The target is tetraacyldisaccharide 4'-kinase from Pseudomonas.

Target sequence: TDREDGFAFQLLPTELVNLASGERRPLDHFPPGQALHAVAGIGNPQRFFKTLETLHWRPIPHGFADHAEYSAQALNFTPSLPVVMTEKDAVKCRAFAAPDWWYLVVD

Starting minibinder: NEELERLRRKLRRILQELVDLLKRAGEATEKFIKEYKEKGEIDEELVKLYIPAYFTQIQFTILRIIRTIRRIEEAEEELEEEQ

Modelled complex:
């Protein structure tokens, strides 16, 4: 399944964007093995978490259902690590983004 | 055609991204060599993490290039069919 399906339908990660500053960084901004809090809403959050693992990062997964409200407090995770989310979720969080929150751009 | 021009600009940008990525991979490798020369030791697990990580990013970039080339070819073919 990975021979053809991995190429044809895969959304390919391209870069990181800081929610607070809008700064764009290449994927090697985080070193391999980087622990991070991974945030994904409804839909297929496991695909997002797997993508981060494929990049050789160490995501701590946080799936959010529709009933959950995104807020600065809800995303104030312990231990303190970078937060990476989908672009869709970033739209919901931009107004209260902390400096270490990023979204992953896919192509 | 605007779409064709957009795709060609995208391709040039991704090609430059690949060049930059290869340069950073080389720089990371040089750091390991320097560390070994200075300390006589290198963390084998760290090296094992860095090589696969850069390889993955290079593979993704190559796939984006191939996909973009295919879209350009499709756009060129559509223009020919409109004649």
């Amino acid at each position: 399944t990975d021979r053809e399906d991995g190429f044809a339908f895969q959304l390919l990660p391209t870069e990181l964007v800081n929610l607070a500053s809008g700064e764009r960084r290449p994927l090697d901004h985080f070193p391999p093995g980087q622990a991070l809090h991974a945030v994904a809403g409804i839909g297929n959050p496991q695909r997002f978490f797997k993508t981060l693992e494929t990049l050789h990062w160490r995501p701590i997964p946080h799936g959010f259902a529709d009933h959950a409200e995104y807020s600065a407090q809800a995303l104030n995770f312990t231990p303190s690590l970078p937060v990476v989310m989908t672009e869709k979720d970033a739209v919901k969080c931009r107004a209260f983004a902390a400096p270490d929150w990023w979204y992953l751009v896919v192509d | 055609n605007e779409e064709l021009e957009r795709l060609r600009r995208k391709l040039r940008r991704i090609l430059q991204e690949l060049v930059d990525l290869l340069k950073r991979a080389g720089e990371a490798t040089e750091k390991f060599i320097k560390e070994y020369k200075e300390k006589g030791e290198i963390d084998e697990e760290l090296v094992k993490l860095y090589i696969p990580a850069y390889f993955t990013q290079i593979q993704f970039t190559i796939l984006r290039i191939i996909r973009t080339i295919r879209r350009i070819e499709e756009a060129e073919e559509e223009l020919e069919e409109e004649q």

All structures and binding outcomes described here are computed, not measured.

## Design 1: Y50D+R70F

The starting minibinder is our template, the design that mutations are made in and compared with. On its second helix, Tyr50 rests against target Pro32 and Arg70 against target Phe7. Mutating both is predicted to be strongly deleterious. No reliable bound arrangement emerges, so neither mutation can be singled out, and the template stays.

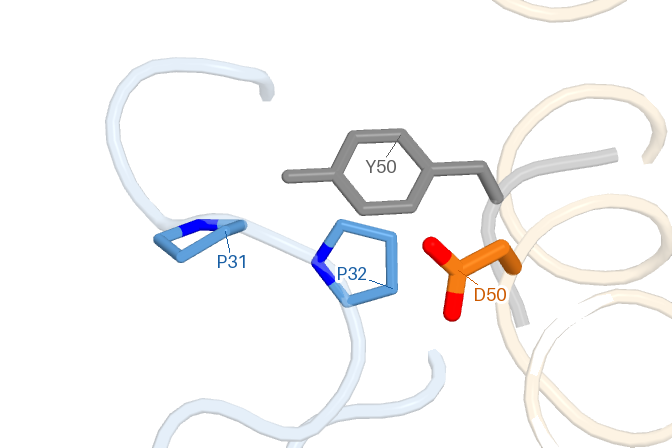
Y50D beside target Pro31 and Pro32, with the old side chain gray, the new one orange and target residues blue. These views use one predicted model apiece and draw its polar contacts as dashes; the text counts only contacts that most of the models share.

## Design 2: R67Q

Binder Arg67, on helix 2, hydrogen-bonds to the target backbone at Phe7, Gln10 and Asp107 and lies against Leu12. With glutamine here, predicted affinity decreases sharply, and the binder's placement becomes uncertain. The shorter, neutral side chain probably cannot bridge the same backbone groups.

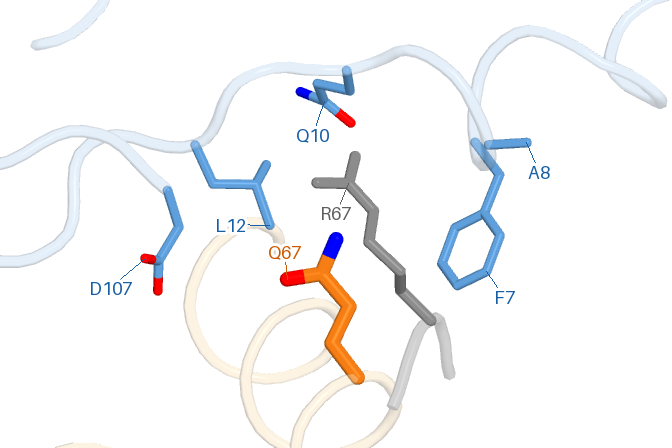
R67Q among target Phe7, Gln10, Leu12 and Asp107.

## Design 3: K10R

On binder helix 1, Lys10 forms a salt bridge with target Asp107. Arginine is predicted to be deleterious. Both the charge and the salt bridge survive, so the contacts do not explain the loss.

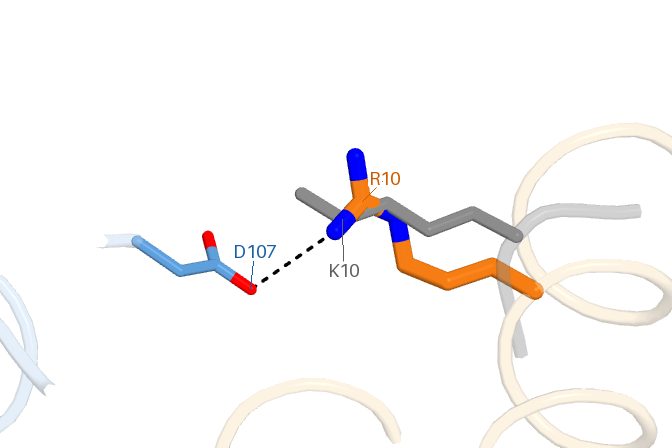
K10R next to target Asp107.

## Design 4: K10R+R24H

The mutation of Lys10, partner of target Asp107, is paired with another on helix 1. Binder Arg24 lies against target Pro26 and Asp28, forming a salt bridge with the latter. Predicted affinity decreases greatly, and no dependable complex is modelled. The loss exceeds that of K10R alone, perhaps because short, mostly neutral histidine pairs poorly with aspartate.

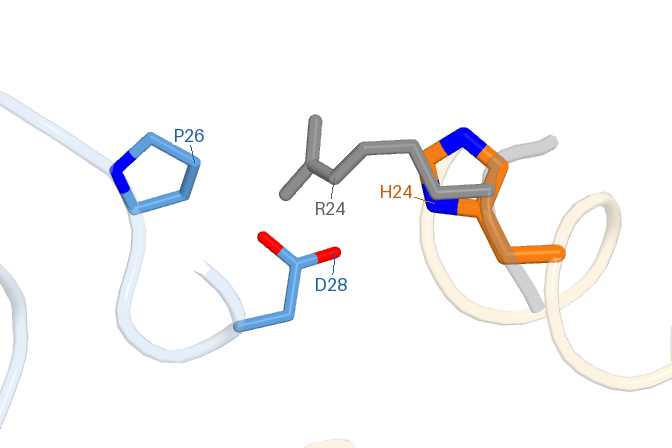
R24H near target Pro26 and Asp28.

## Design 5: Y50W+R64V

Binder Tyr50 touches target Pro32, while Arg64, further along helix 2, contacts target Leu12 and Thr14 and forms a salt bridge with Asp107. This pair of mutations is predicted to be strongly deleterious. The binding geometry is unresolved; tryptophan's bulk, the lost charge or both may be responsible.

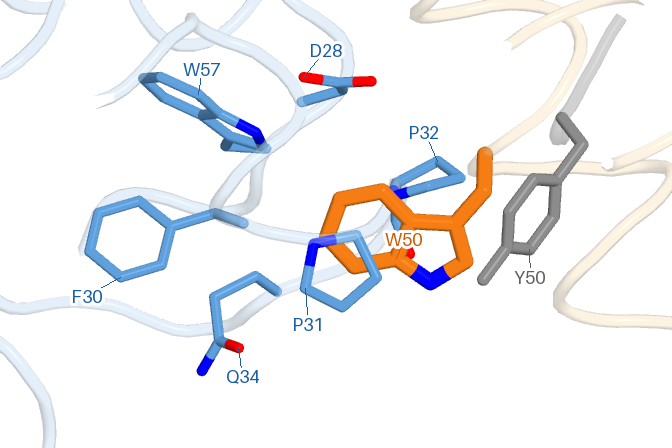
Y50W superimposed on the template's pose, near target Asp28, Pro31, Pro32 and Trp57.

## Design 6: Q57L+R70F

Midway along binder helix 2, Gln57 sits against target Leu27 and Asp28; binder Arg70 touches target Phe7. With both replaced, predicted affinity increases greatly, and this design becomes the template.

Leu57 keeps the same neighbours, whereas Phe70 makes no consistent target contact. The binder also loses Pro52's backbone hydrogen bond to target His56 and Arg64's salt bridge. Leucine plausibly suits the nonpolar target Leu27 better than an amide does, but the mutations arrive together and neither can take sole credit.

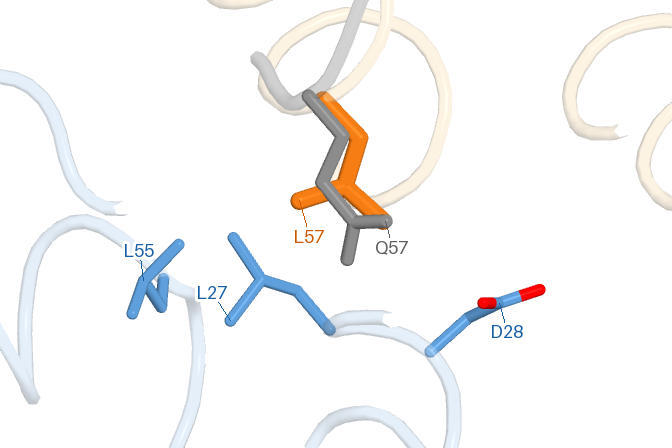
Q57L with target Leu27, Asp28 and Leu55.

## Design 7: T56Y+R67L

In the new template, Thr56 on helix 2 contacts target Thr54 and His56, hydrogen-bonding to the histidine. Binder Arg67 bonds to the backbone of target Gln10 and Asp107 and pairs with Asp107's charge. The double mutation is predicted to be strongly deleterious. Tyr56 only grazes its neighbours, and Leu67 settles against target Phe7. That nonpolar contact apparently cannot make up for the polar bonds lost at both positions.

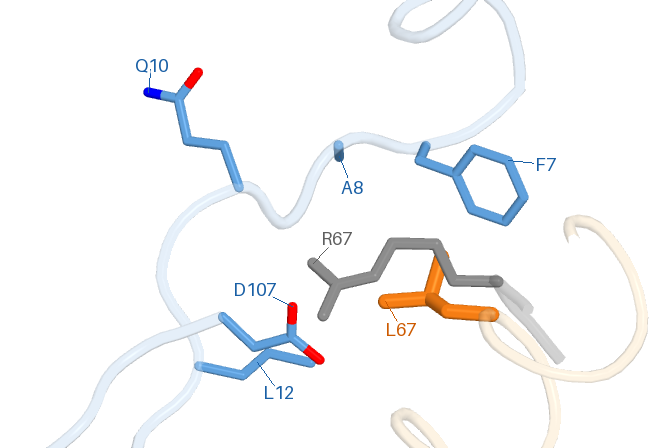
R67L among target Phe7, Gln10, Leu12 and Asp107.

## Design 8: R67S

Here binder Arg67, bonded to target Gln10 and Asp107, is mutated alone. Predicted affinity decreases. Ser67 touches target Phe9, binder Leu63 leaves target Phe7, and binder Arg64 regains its salt bridge. Serine can hydrogen-bond, but it likely lacks the reach and charge this site calls for.

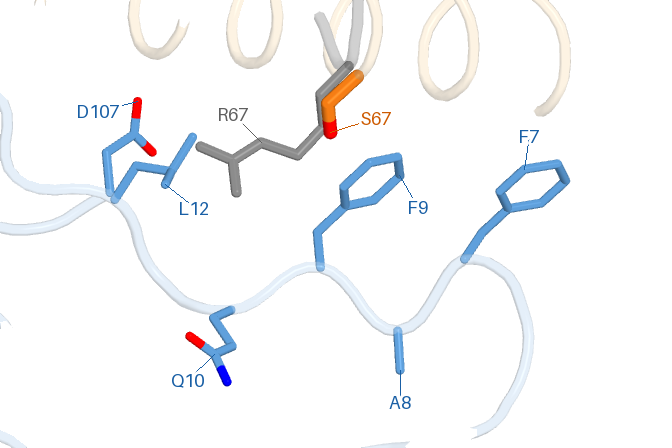
R67S with target Phe7, Phe9, Gln10 and Asp107.

## Design 9: L57M

Methionine replaces binder Leu57, which lies against target Leu27 and Asp28. The mutation is predicted to be deleterious. Both contacts remain, but binder Leu49 and Thr56 lose their packing against target Pro32 and His56, respectively. The longer, more flexible side chain may seat the helix differently, which suggests that hydrophobicity alone is not enough.

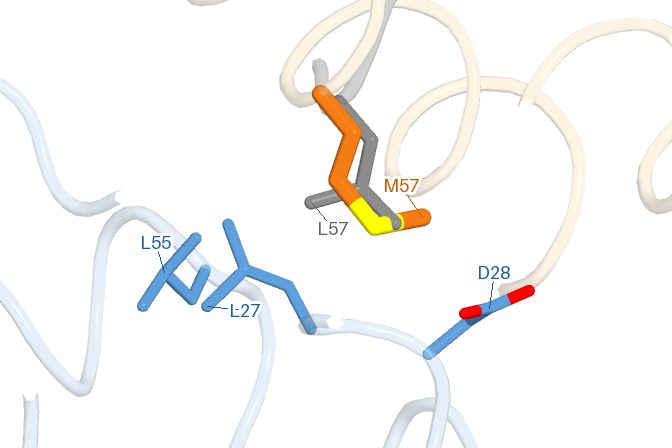
L57M beside target Leu27, Asp28 and Leu55.

## Design 10: R24H+Y50D

Binder Arg24 engages target Pro26 and Asp28, and binder Tyr50 meets Pro32 on the same target loop. When both are mutated, predicted affinity decreases steeply. The binder cannot be placed with confidence. Removing a positive charge and adding a negative one near Asp28 may be unfavorable, although each mutation's share is unknown.

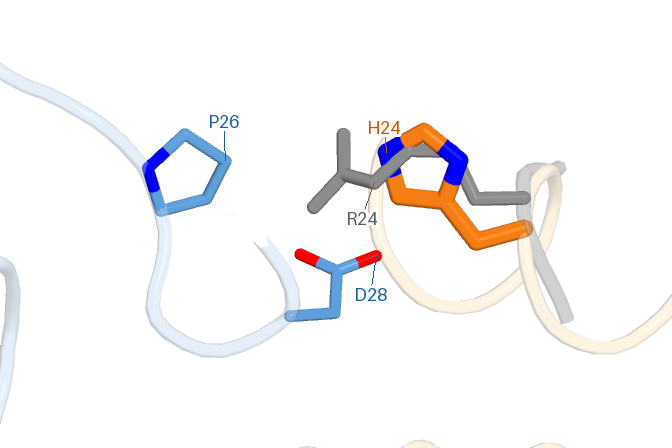
R24H superimposed on the template's pose, with target Pro26 and Asp28.

## Design 11: L21H+P52L

Both binder positions are peripheral: Leu21 on helix 1 just brushes target Asp28, and Pro52 on helix 2 hardly reaches target His56. Together the mutations are predicted to be deleterious. The new side chains remain marginal, while binder Arg24 and Thr56 lose packing against target Pro26 and His56, respectively. The effect may be indirect, since replacing a proline can alter a helix's shape.

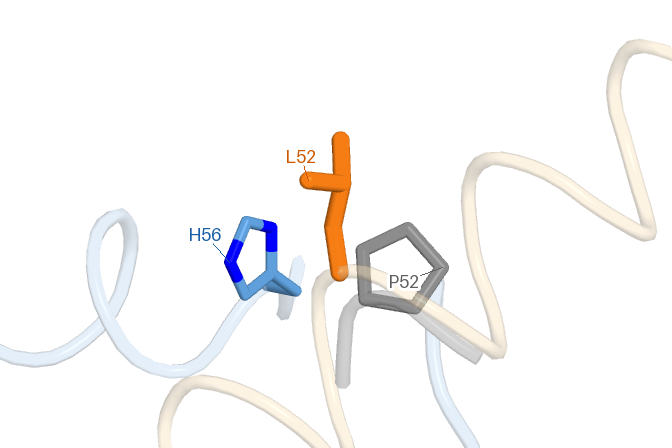
P52L next to target His56.

## Design 12: L49I+F60Q

On binder helix 2, Leu49 touches target Pro32, and Phe60 nestles among target Leu12, Pro13, Thr54 and Leu55. Predicted affinity decreases greatly with these two mutations. Ile49 keeps its contact, but Gln60 retains only Pro13. The likelier cause is the exchange of an aromatic ring for a polar amide in a largely nonpolar patch, though it is not tested alone.

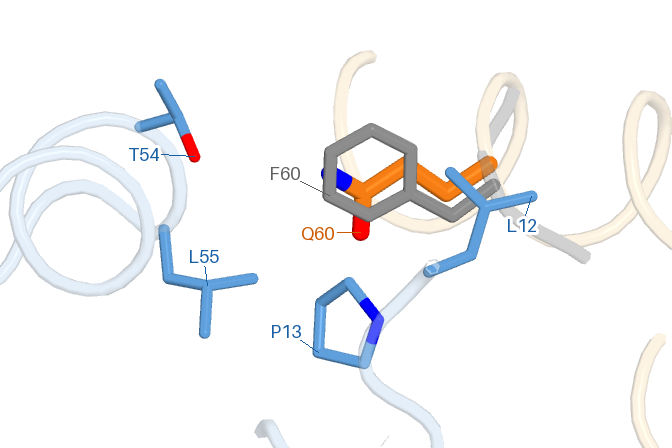
F60Q among target Leu12, Pro13, Thr54 and Leu55.

## Design 13: Y50N+F60Y

Binder Tyr50, against target Pro32, loses its ring, while binder Phe60 gains a hydroxyl in the patch around target Leu12 and Leu55. The combination is predicted to be strongly deleterious.

Asn50 still touches Pro32, but Tyr60 loses target Thr54. Although binder Leu21 and Leu49 gain contacts, Lys10 loses its salt bridge, Arg24 leaves target Pro26, and Tyr54 no longer hydrogen-bonds to target Asp28. Accommodating the hydroxyl may shift the binder, and Y50N could also contribute.

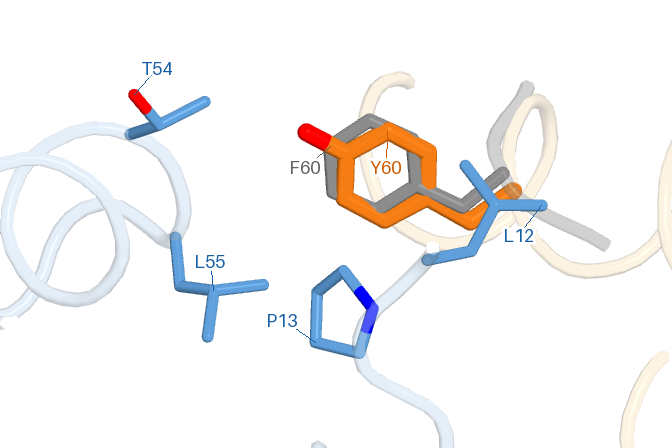
F60Y among target Leu12, Pro13, Thr54 and Leu55.

## Design 14: R64V

In this template, Arg64 lies across target strand residues Leu12 and Thr14 without a salt bridge. With valine, predicted affinity decreases sharply. Val64 keeps both neighbours, and new contacts appear, including a salt bridge from binder Arg71 to target Asp107. However, binder Arg24 and Tyr54 separate from target Pro26 and Asp28, respectively. A short, branched side chain may tilt the binder away from that loop.

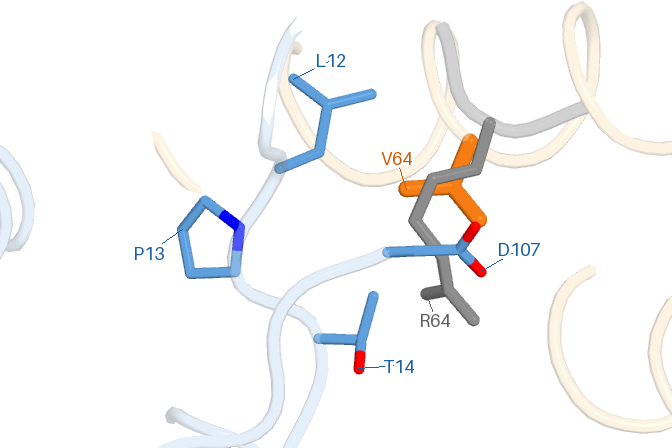
R64V with target Leu12, Pro13, Thr14 and Asp107.

## Design 15: A53F

Ala53, on binder helix 2, offers its methyl group to target Pro32 and His56. Phenylalanine is predicted to be beneficial, and it joins Q57L+R70F in the template.

The ring keeps both contacts and extends to target Asp28 and Leu55. Binder Pro52's backbone hydrogen bond and Arg64's salt bridge also return. The larger side chain probably fills space that alanine leaves empty.

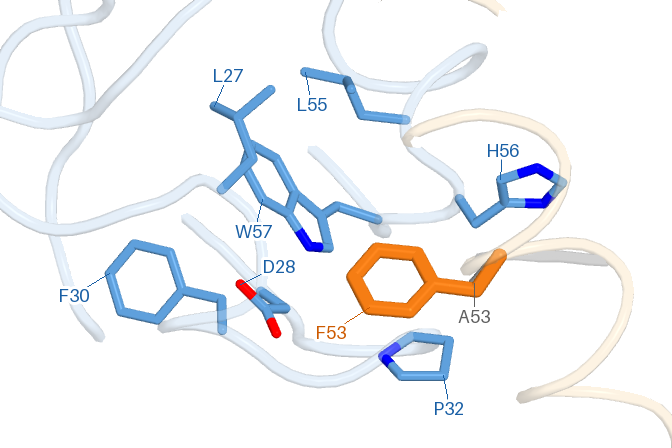
A53F among target Asp28, Pro32, Leu55 and His56.

## Design 16: L63R

Leu63, on binder helix 2, leans on target Phe7. Arginine is predicted to be neutral, and the template keeps leucine. Arg63 instead hydrogen-bonds to target Gln10 and touches Leu12, while binder Arg67 gains a salt bridge to target Asp107. The new interactions seem to balance the lost one.

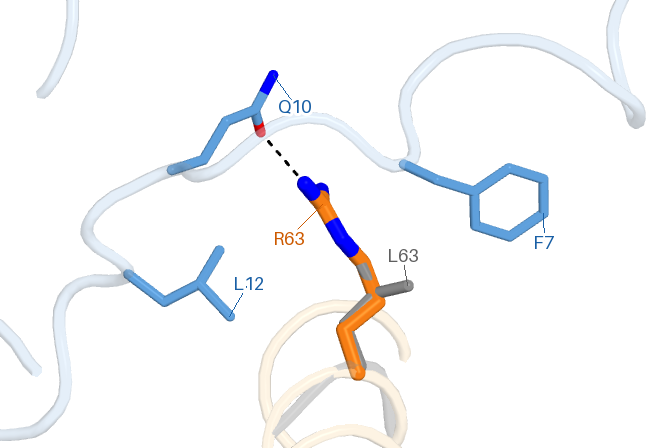
L63R with target Phe7, Gln10 and Leu12.

## Design 17: L57V

Binder Leu57, in contact with target Leu27 and Asp28, is shortened to valine. Predicted affinity decreases. Val57 reaches only Leu27. Binder Leu63 gains contact with target Leu12, but Arg64's salt bridge is lost and binder Glu74 approaches the like-charged target Glu4. Taken with the methionine result, this suggests that leucine's particular length and shape suit the site.

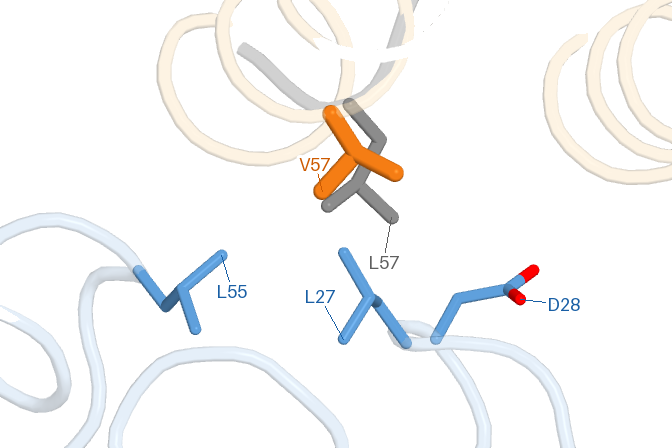
L57V beside target Leu27, Asp28 and Leu55.

## What the target wants

The best design is Design 15, which carries A53F+Q57L+R70F. Its modelled interface is confident, and its predicted affinity is far above that of the start.

Final sequence: NEELERLRRKLRRILQELVDLLKRAGEATEKFIKEYKEKGEIDEELVKLYIPFYFTLIQFTILRIIRTIFRIEEAEEELEEEQ

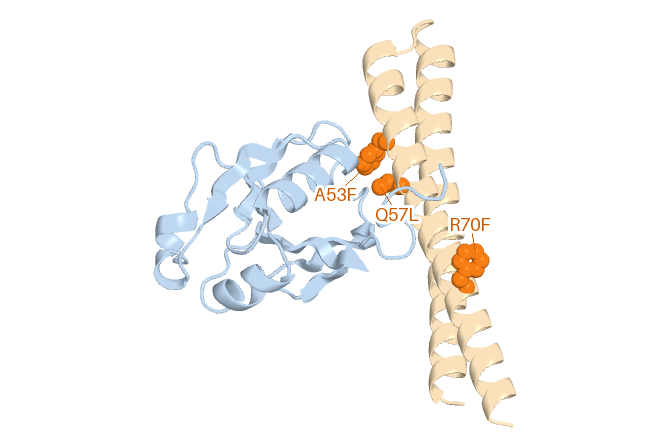
The final complex, with the target pale blue, the binder pale orange and the A53F+Q57L+R70F side chains as orange spheres.

The predictions favor a nonpolar centre on binder helix 2: Phe53 against target Pro32, Leu55 and His56, Leu57 against target Leu27, and Phe60 in the patch around target Leu12 and Leu55.

Around it, they favor keeping the binder's long, positive side chains: Arg67 for the target backbone, Arg64 for target Leu12, Thr14 and Asp107, Lys10 for Asp107, and Arg24 for Asp28. Binder Tyr54 and Thr56 add hydrogen bonds to target Asp28 and His56, respectively. Position 63 accepts leucine or arginine.

They disfavor shortening binder Arg64 or Arg67, methionine or valine at 57, and even the conservative K10R. More polar residues at 60 and replacements of Arg24 or Tyr50 also look risky, although that evidence comes only from paired mutations.